Interviewer: One valine stands out at this site, on a target strand where both its backbone and its side chain meet the binder. What are the two proteins?

The target is a glycosyltransferase 2-like domain-containing protein: MSVVIPTLPANDHEQVVTDLRNQTMTAFEVVVVDDAKLDICEARNAGIEAATADTIALTDDDCRPPHDWVAQADEALSDGDAICIEGSVEGGRTYHGEGLYVGCNLVFDRETALSVGGFDSEYAGWRDDTEFGWRMESHGTCRYDPNLLMYHPDRTRATIDDEKEARLRREYPARYRERIVPHTTVGRVNDWLWRRGFWNTVDRVRYVGGRR

The starting design is a 70-residue minibinder: MIYFKILLPVEDLRKFSRDEVREFIAENLGYPFRFDLIPSGKNYVLTVEDIDDAYEARMRVKRRLLEKAA

Here is the predicted structure of the unmutated complex.
């Protein structure tokens, strides 16, 4: 198991390092990338390349891994049929698995991640993790594991980047419609109508509403 | 055993040979720490066992090395 943490020289990451020292599993490596010249995608890719284990567990410098996080990450791929696992996120930010791949809690096969080209800097700072996960889905089984939990206490969210969002929609129109549209205002209206049976008589769009 | 890996960009250290970088790390890391320095692509990969305050010592050594190279 190799844990990869992208950071910056100015960022304080002592807490995540302390949490990793206190894991129930003690046989793993931690790759810290703190190069100010690299974007988040380049930093993650550099860590994946420098890793020596077959399995990568990815978190961020402002996260708090639970005591069993490395053990849960190791178990998540132990069945041998998945190449990428997304976990859950709690605290100031929340995520409960909808195929969007939050970069603070991912576990994946190293060689497969390198073969798909790693994280794409065209998405650096917005949707870089989602776009990576969707490329992994084209190369093998990917799943959500709710037992793989990460705490993210900071409520600050990344700034929305309309150009990168439009690029994601253009490059992945089917996945975007299936997974992102249901969480918009339009998706909520469709789900509301669906629960009242409205689409039973007007199902020409063939849209499978939001997942719940 | 937990191992920490820290990346040192080769380009930032182009003033120094690998042996000079290794010697600087050995002098500044201190006695109880064991380390490996292995080139990997655009970086030297500094690997140190997590014994006592080994991580903090590595970050201190990296900072001093980059300042010297600046």
């Amino acid at each position: 198991m190799s844990v990869v943490i992208p950071t910056l020289p100015a960022n304080d990451h002592e807490q995540v390092v302390t949490d990793l020292r206190n894991q129930t599993m003690t046989a793993f490596e931690v790759v810290v990338v703190d190069d100010a010249k690299l974007d988040i995608c380049e930093a993650r890719n550099a860590g994946i390349e420098a890793a020596t284990a077959d399995t990568i567990a990815l978190t961020d410098d402002d996260c708090r891994p639970p005591h069993d996080w490395v053990a849960q990450a190791d178990e998540a791929l132990s069945d041998g049929d998945a190449i990428c696992i997304e976990g859950s996120v709690e605290g100031g930010r929340t995520y409960h698995g909808e195929g969007l791949y939050v970069g603070c809690n991912l576990v994946f096969d190293r060689e497969t991640a390198l073969s798909v080209g790693g994280f794409d800097s065209e998405y650096a700072g917005w949707r870089d993790d989602t776009e990576f996960g969707w490329r992994m889905e084209s190369h093998g089984t990917c799943r959500y594991d709710p037992n793989l939990l990460m705490y993210h206490p900071d409520r600050t969210r990344a700034t929305i980047d309309d150009e990168k969002e439009a690029r994601l929609r253009r490059e992945y129109p089917a996945r975007y419609r299936e997974r992102i549209v249901p969480h918009t205002t339009v998706g909520r209206v469709n789900d509301w109508l669906w629960r009242r049976g409205f689409w039973n008589t007007v199902d020409r769009v063939r849209y499978v509403g939001g997942r719940r | 055993m937990i191992y920490f890996k820290i990346l040192l960009p080769v380009e930032d250290l182009r003033k120094f040979s690998r042996d000079e970088v290794r010697e600087f790390i050995a002098e500044n890391l201190g006695y109880p720490f064991r380390f490996d320095l292995i080139p990997s692509g655009k970086n030297y990969v500094l690997t140190v066992e997590d014994i006592d305050d080994a991580y903090e010592a590595r970050m201190r050594v990296k900072r001093r090395l980059l300042e010297k190279a600046a």

Designer: That valine is the target's Val30. The binder's first strand runs alongside it, with Tyr3 and Lys5 making backbone hydrogen bonds and Phe4 resting against its side chain. All structures and binding outcomes here come from computed predictions of the interface, not from measurement. Each round edits the incumbent, the best design so far.

Interviewer: What does I2Q do?

Designer: It is predicted to be neutral, so Ile2 stays. In the binder's opening loop, Ile2 lies against the target's Arg21 and Phe28 and pairs with the Thr26 backbone. Glutamine instead meets Ala27 and takes over Tyr3's backbone bond to Phe28. Binder Met1 moves onto Arg21, Phe28 and Val30, perhaps compensating.

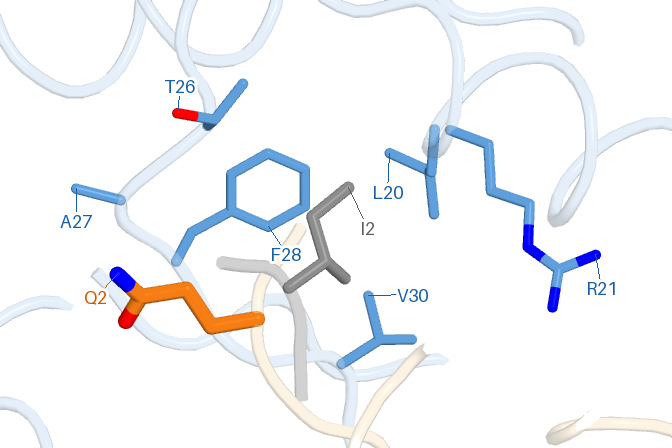
I2Q near Arg21, Ala27 and Phe28, with the old side chain gray, the new one orange and target residues blue. These views use one predicted model apiece and draw its polar contacts as dashes; a bond that most other predictions lack is treated as absent in the text.

Interviewer: And R63E, in the binder's second helix?

Designer: Predicted affinity is much higher, and this becomes the incumbent. Neither arginine nor glutamate holds a steady contact with the target, so contacts don't explain the gain. The charge reversal might act indirectly, through the binder's own fold.

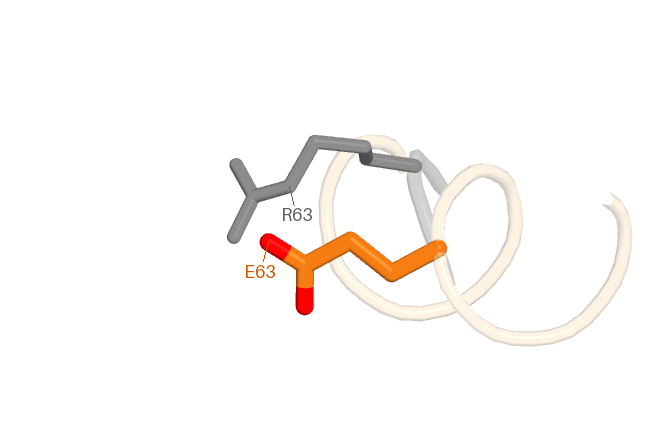
R63E, with the old binder laid onto the new pose and no target residue close enough to draw.

Interviewer: How does F4Y fare?

Designer: The modelled interaction gets far weaker. Binder Phe4 now sits against the target's Val17, Arg21 and Val30. Tyrosine keeps the valines but loses Arg21, and binder Tyr55 picking up Val17 doesn't rescue it. The added hydroxyl probably suits this greasy patch poorly.

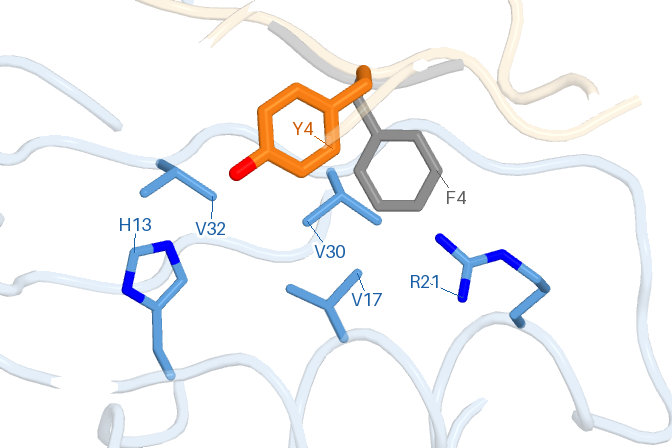
F4Y beside the target's Val17, Arg21 and Val30.

Interviewer: What about its strand neighbour, with K5N?

Designer: That is predicted to be beneficial, and it is carried forward. Lys5 makes a salt bridge with the target's Glu29 and a hydrogen bond to Thr52. The shorter asparagine gives those up and hydrogen-bonds to Glu29 and the Val30 backbone, while still touching Val31 and pairing with Val30 and Val32. Binder Met1 and Tyr3 lose backbone bonds to Thr26 and Phe28, but Ile38 reaches the target's Glu49 and Ala50, and Ser40 bonds to Glu49. The gain may come partly from that reseating.

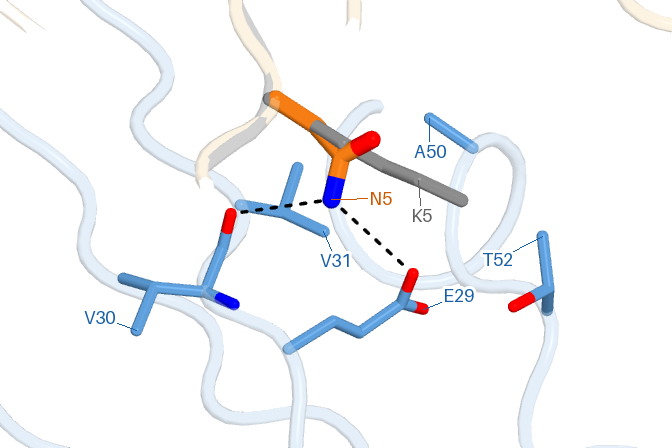
K5N among the target's Glu29, Val30, Val31 and Thr52.

Interviewer: What happens with P9G?

Designer: Predicted affinity is far lower, and the complex has no reliable placement. Binder Pro9 only grazes the target's Asp35, so lost contact seems too small an explanation. Proline restricts the backbone whereas glycine frees it, which may loosen the strand.

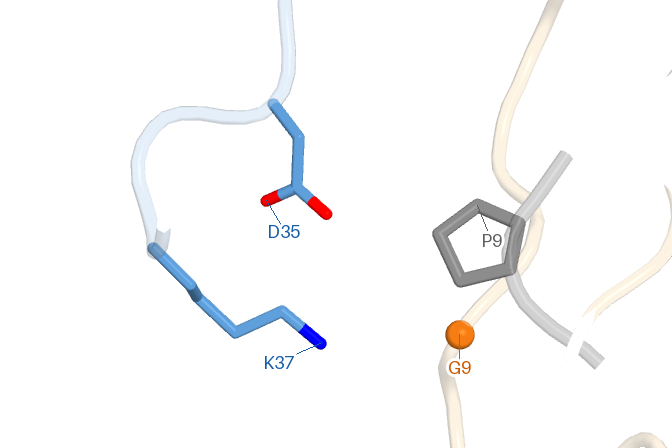
P9G laid onto the earlier design's pose, near the target's Asp35 and Lys37.

Interviewer: Suppose F4Y is made with Asn5 in place?

Designer: It is again predicted to be strongly deleterious. Tyrosine keeps the target's Val17 and Val30 and loses Arg21, and binder Ile51 leaves Val32. The backbone bonds to Thr26 and Phe28 return, and Leu7 reaches Ala50, yet these evidently don't make up the difference.

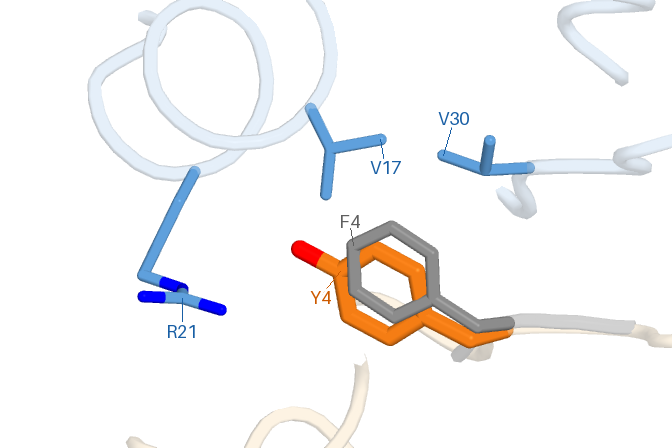
F4Y in the Asn5 design, with the target's Val17, Arg21 and Val30.

Interviewer: And F4M?

Designer: The modelled interaction becomes much weaker. Of the ring's target partners, methionine keeps only Val30. Binder Asn5 loses its side-chain bond to Val30, Ile38 leaves Glu49 and Ala50, and Asp12 nears the like-charged Asp35, though Leu7 gains some packing. A flexible hydrophobic chain seems a poor substitute for a broad, flat ring.

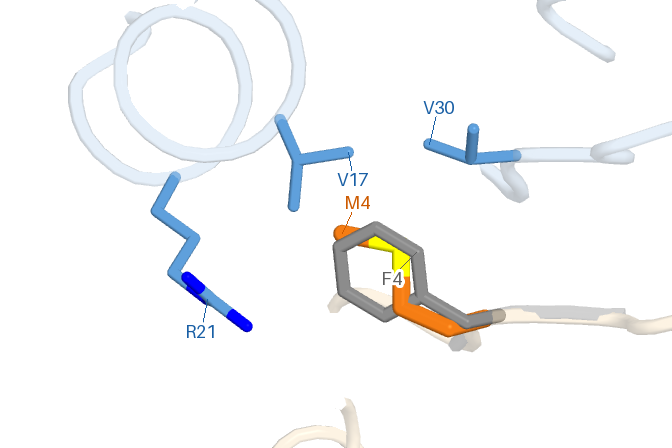
F4M facing the target's Val17, Arg21 and Val30.

Interviewer: What does F4G give?

Designer: A large drop in predicted affinity, with no dependable binding arrangement. Glycine has no side chain to cover the target's Val17, Arg21 and Val30, and it also tends to destabilize strands.

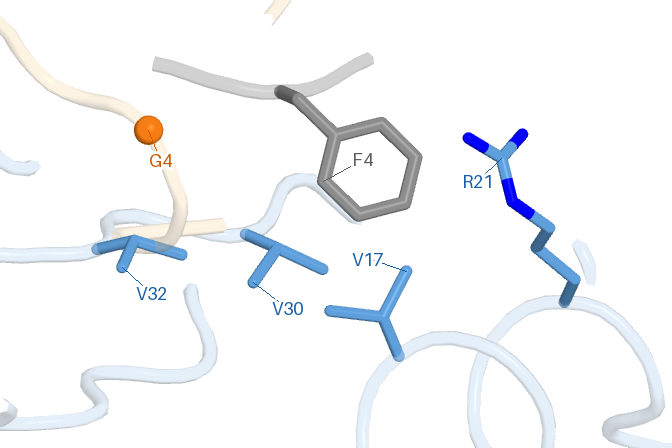
F4G laid onto the earlier design's pose, by the target's Val17, Arg21, Val30 and Val32.

Interviewer: How about F4H?

Designer: That is predicted to be strongly deleterious too. The binder docks differently, with histidine hydrogen-bonding to the target's Glu29 and lying against Val31 and Ala50, away from Phe4's patch. Aromaticity alone appears insufficient when the ring is smaller and polar.

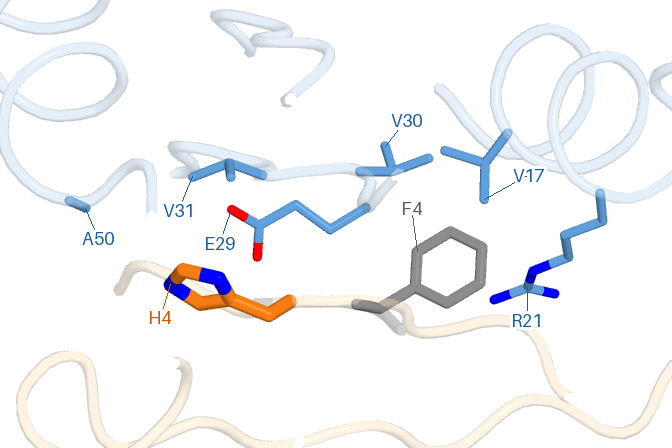
F4H with the target's Val17, Arg21, Glu29, Val30, Val31 and Ala50.

Interviewer: What comes of D12E, in a binder loop?

Designer: Predicted affinity is essentially unchanged, and Asp12 stays. Either acid forms a salt bridge with the target's Lys37. The longer glutamate also approaches the negative Asp35, and binder Ser40 loses its bond to Glu49, with no evident net cost.

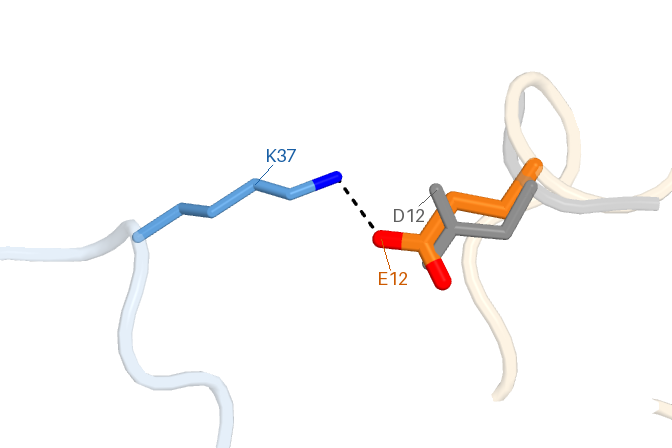
D12E next to the target's Lys37.

Interviewer: And the pair F4L/L7F?

Designer: Together they make the modelled interaction far weaker, leaving no trustworthy pose. In the incumbent, Phe4 covers the Val30 patch and Leu7, further along the strand, fits against the target's Val33 and Ala46. The other position 4 results make losing the ring a plausible cause, but L7F can't be judged separately.

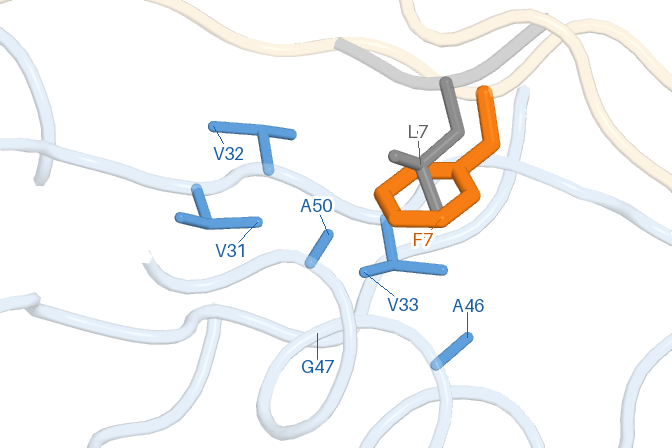
L7F, from F4L/L7F, near the target's Val31, Val33, Ala46 and Ala50.

Interviewer: What about M1G/I38T?

Designer: Predicted affinity is higher, and both edits join the incumbent. Met1 only brushes the target's Thr26 and Phe28, and glycine makes no lasting contact. In a binder loop, Thr38 keeps isoleucine's packing on Glu49 and Ala50 and adds a hydrogen bond to Glu49. Binder Pro39 also settles against Glu49, and the Ser40 backbone bonds to it. A hydroxyl suits that carboxylate, but neither edit is tested alone, so the credit can't be divided.

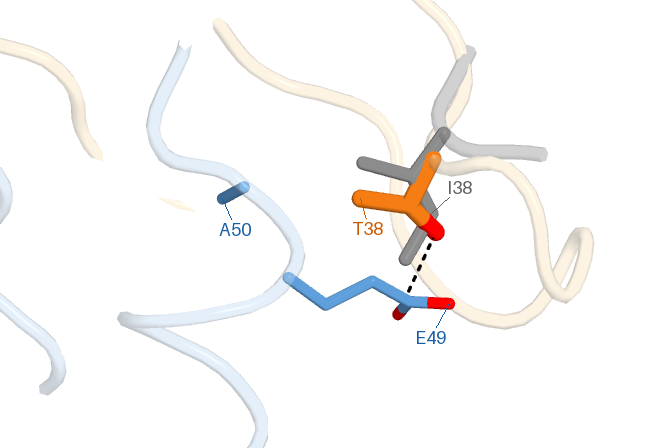
I38T, from M1G/I38T, beside the target's Glu49 and Ala50.

Interviewer: How does N5W/T38N turn out?

Designer: It is predicted to be severely deleterious, and the binder's position becomes uncertain. The pair replaces Asn5, which bonds to the target's Glu29 and Val30, and Thr38, which bonds to Glu49. Tryptophan may crowd the paired strands, or asparagine may fit the loop badly; the result doesn't say which.

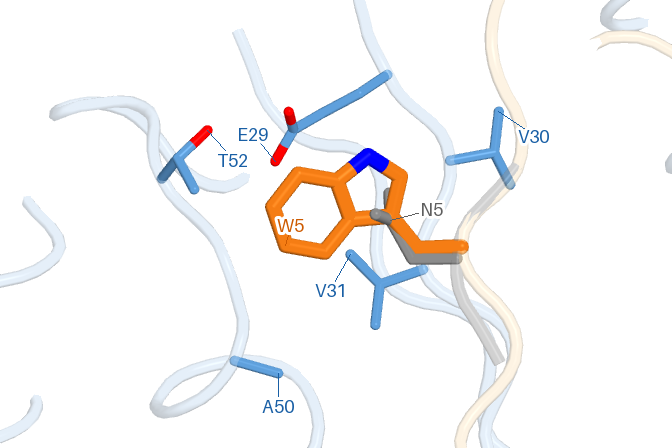
N5W, from N5W/T38N, near the target's Glu29, Val30, Val31 and Thr52.

Interviewer: And N43T, on the binder's third strand?

Designer: The modelled interaction gets weaker. Asn43 just skims the target's Ala46, whereas threonine has no steady contact, and binder Thr38 loses its hydrogen bond to Glu49. Asn43 may help position the preceding loop.

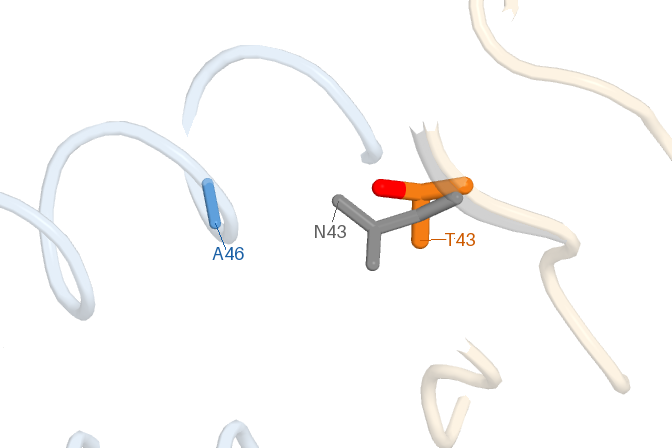
N43T near the target's Ala46.

Interviewer: What does I6Y do on the first strand?

Designer: Predicted affinity is lower. Tyrosine presses against the target's Val32, which isoleucine hardly reaches, and binder Tyr3, Leu7 and Asp50 gain contacts. However, Phe4 loses Arg21, Asn5 loses its side-chain bond to Val30, and binder Val45 leaves Ala50. The extra bulk seems to shift its neighbours out of their better fit.

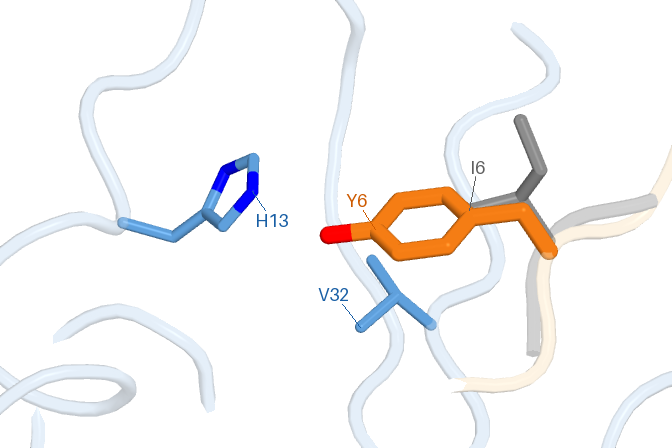
I6Y beside the target's His13 and Val32.

Interviewer: What about R18L/T38V?

Designer: The modelled interaction gets much weaker. Position 18, in the binder's first helix, has no steady target contact either way. Valine resembles threonine in shape but lacks the hydroxyl, and it loses the target's Glu49 and Ala50. Binder Pro39 and Ser40 let go of Glu49 too, although Leu7 gains Ala50. The loop's release is a plausible cause, but R18L could contribute indirectly.

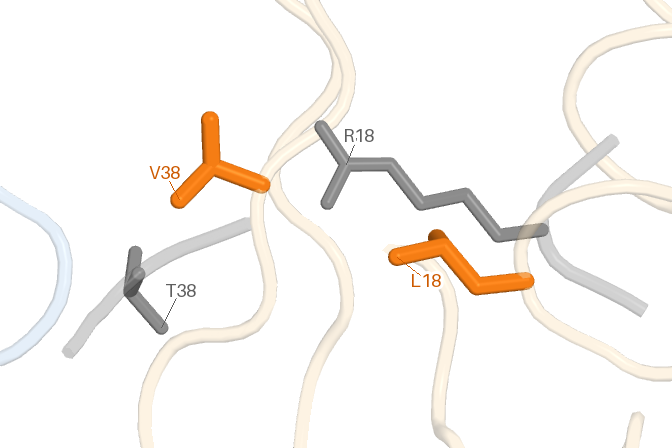
R18L/T38V, with the old binder laid onto the new pose and no target residue close enough to draw.

Interviewer: And N5K, which restores the lysine?

Designer: It is predicted to be neutral, so Asn5 stays. Lysine trades asparagine's side-chain bonds for a salt bridge with the target's Glu29 and hydrogen bonds to Thr52 and the Ala50 backbone. Binder Ile2 and Tyr3 gain backbone bonds to Thr26 and Phe28, while Thr38 loses its bond to Glu49. Asparagine's earlier advantage therefore seems to depend on the surrounding sequence.

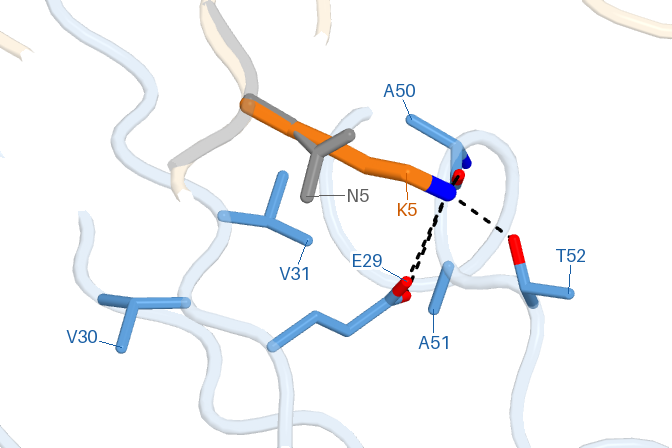
N5K among the target's Glu29, Val31, Ala50 and Thr52.

Interviewer: Which design is best overall?

Designer: The one carrying M1G/K5N/I38T/R63E, whose predicted affinity is much higher than the start's and whose interface is confidently modelled.

Its sequence is: GIYFNILLPVEDLRKFSRDEVREFIAENLGYPFRFDLTPSGKNYVLTVEDIDDAYEARMRVKERLLEKAA

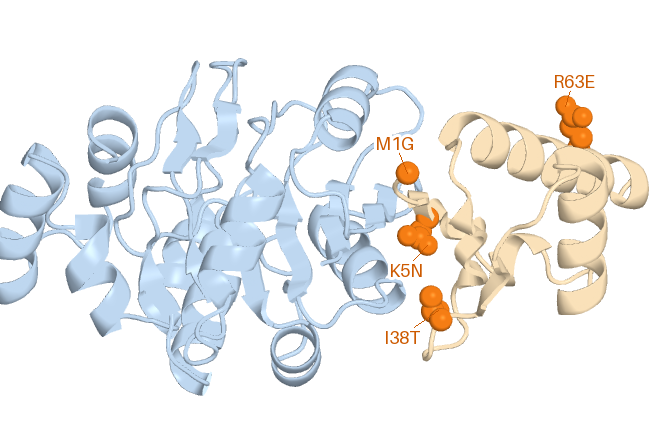
The whole final complex, with the target pale blue, the binder pale orange and side chains that differ from the start as orange spheres.

Interviewer: So what does this target want from a binder?

Designer: The predictions favor a strand that pairs with the target's Val30 and Val32, with phenylalanine at binder position 4 covering Val17, Arg21 and Val30. Position 5 suits a polar side chain that engages Glu29, either asparagine or lysine. Hydrophobic Ile2 and Leu7 flank these, meeting the target's Phe28 and Val33 respectively, though position 2 tolerates glutamine.

They also favor a loop that hydrogen-bonds to the target's Glu49, here through Thr38 and Ser40, and accept either acid at binder position 12 opposite Lys37. Binder Tyr55 on His13 and Arg58 on Asp34 add contacts, but are untested. Glu63 is favored despite making no steady contact.

What they disfavor is any tested replacement of Phe4, tyrosine's bulk at position 6, and swapping Pro9 for glycine or Asn43 for threonine, even though those two residues scarcely meet the target.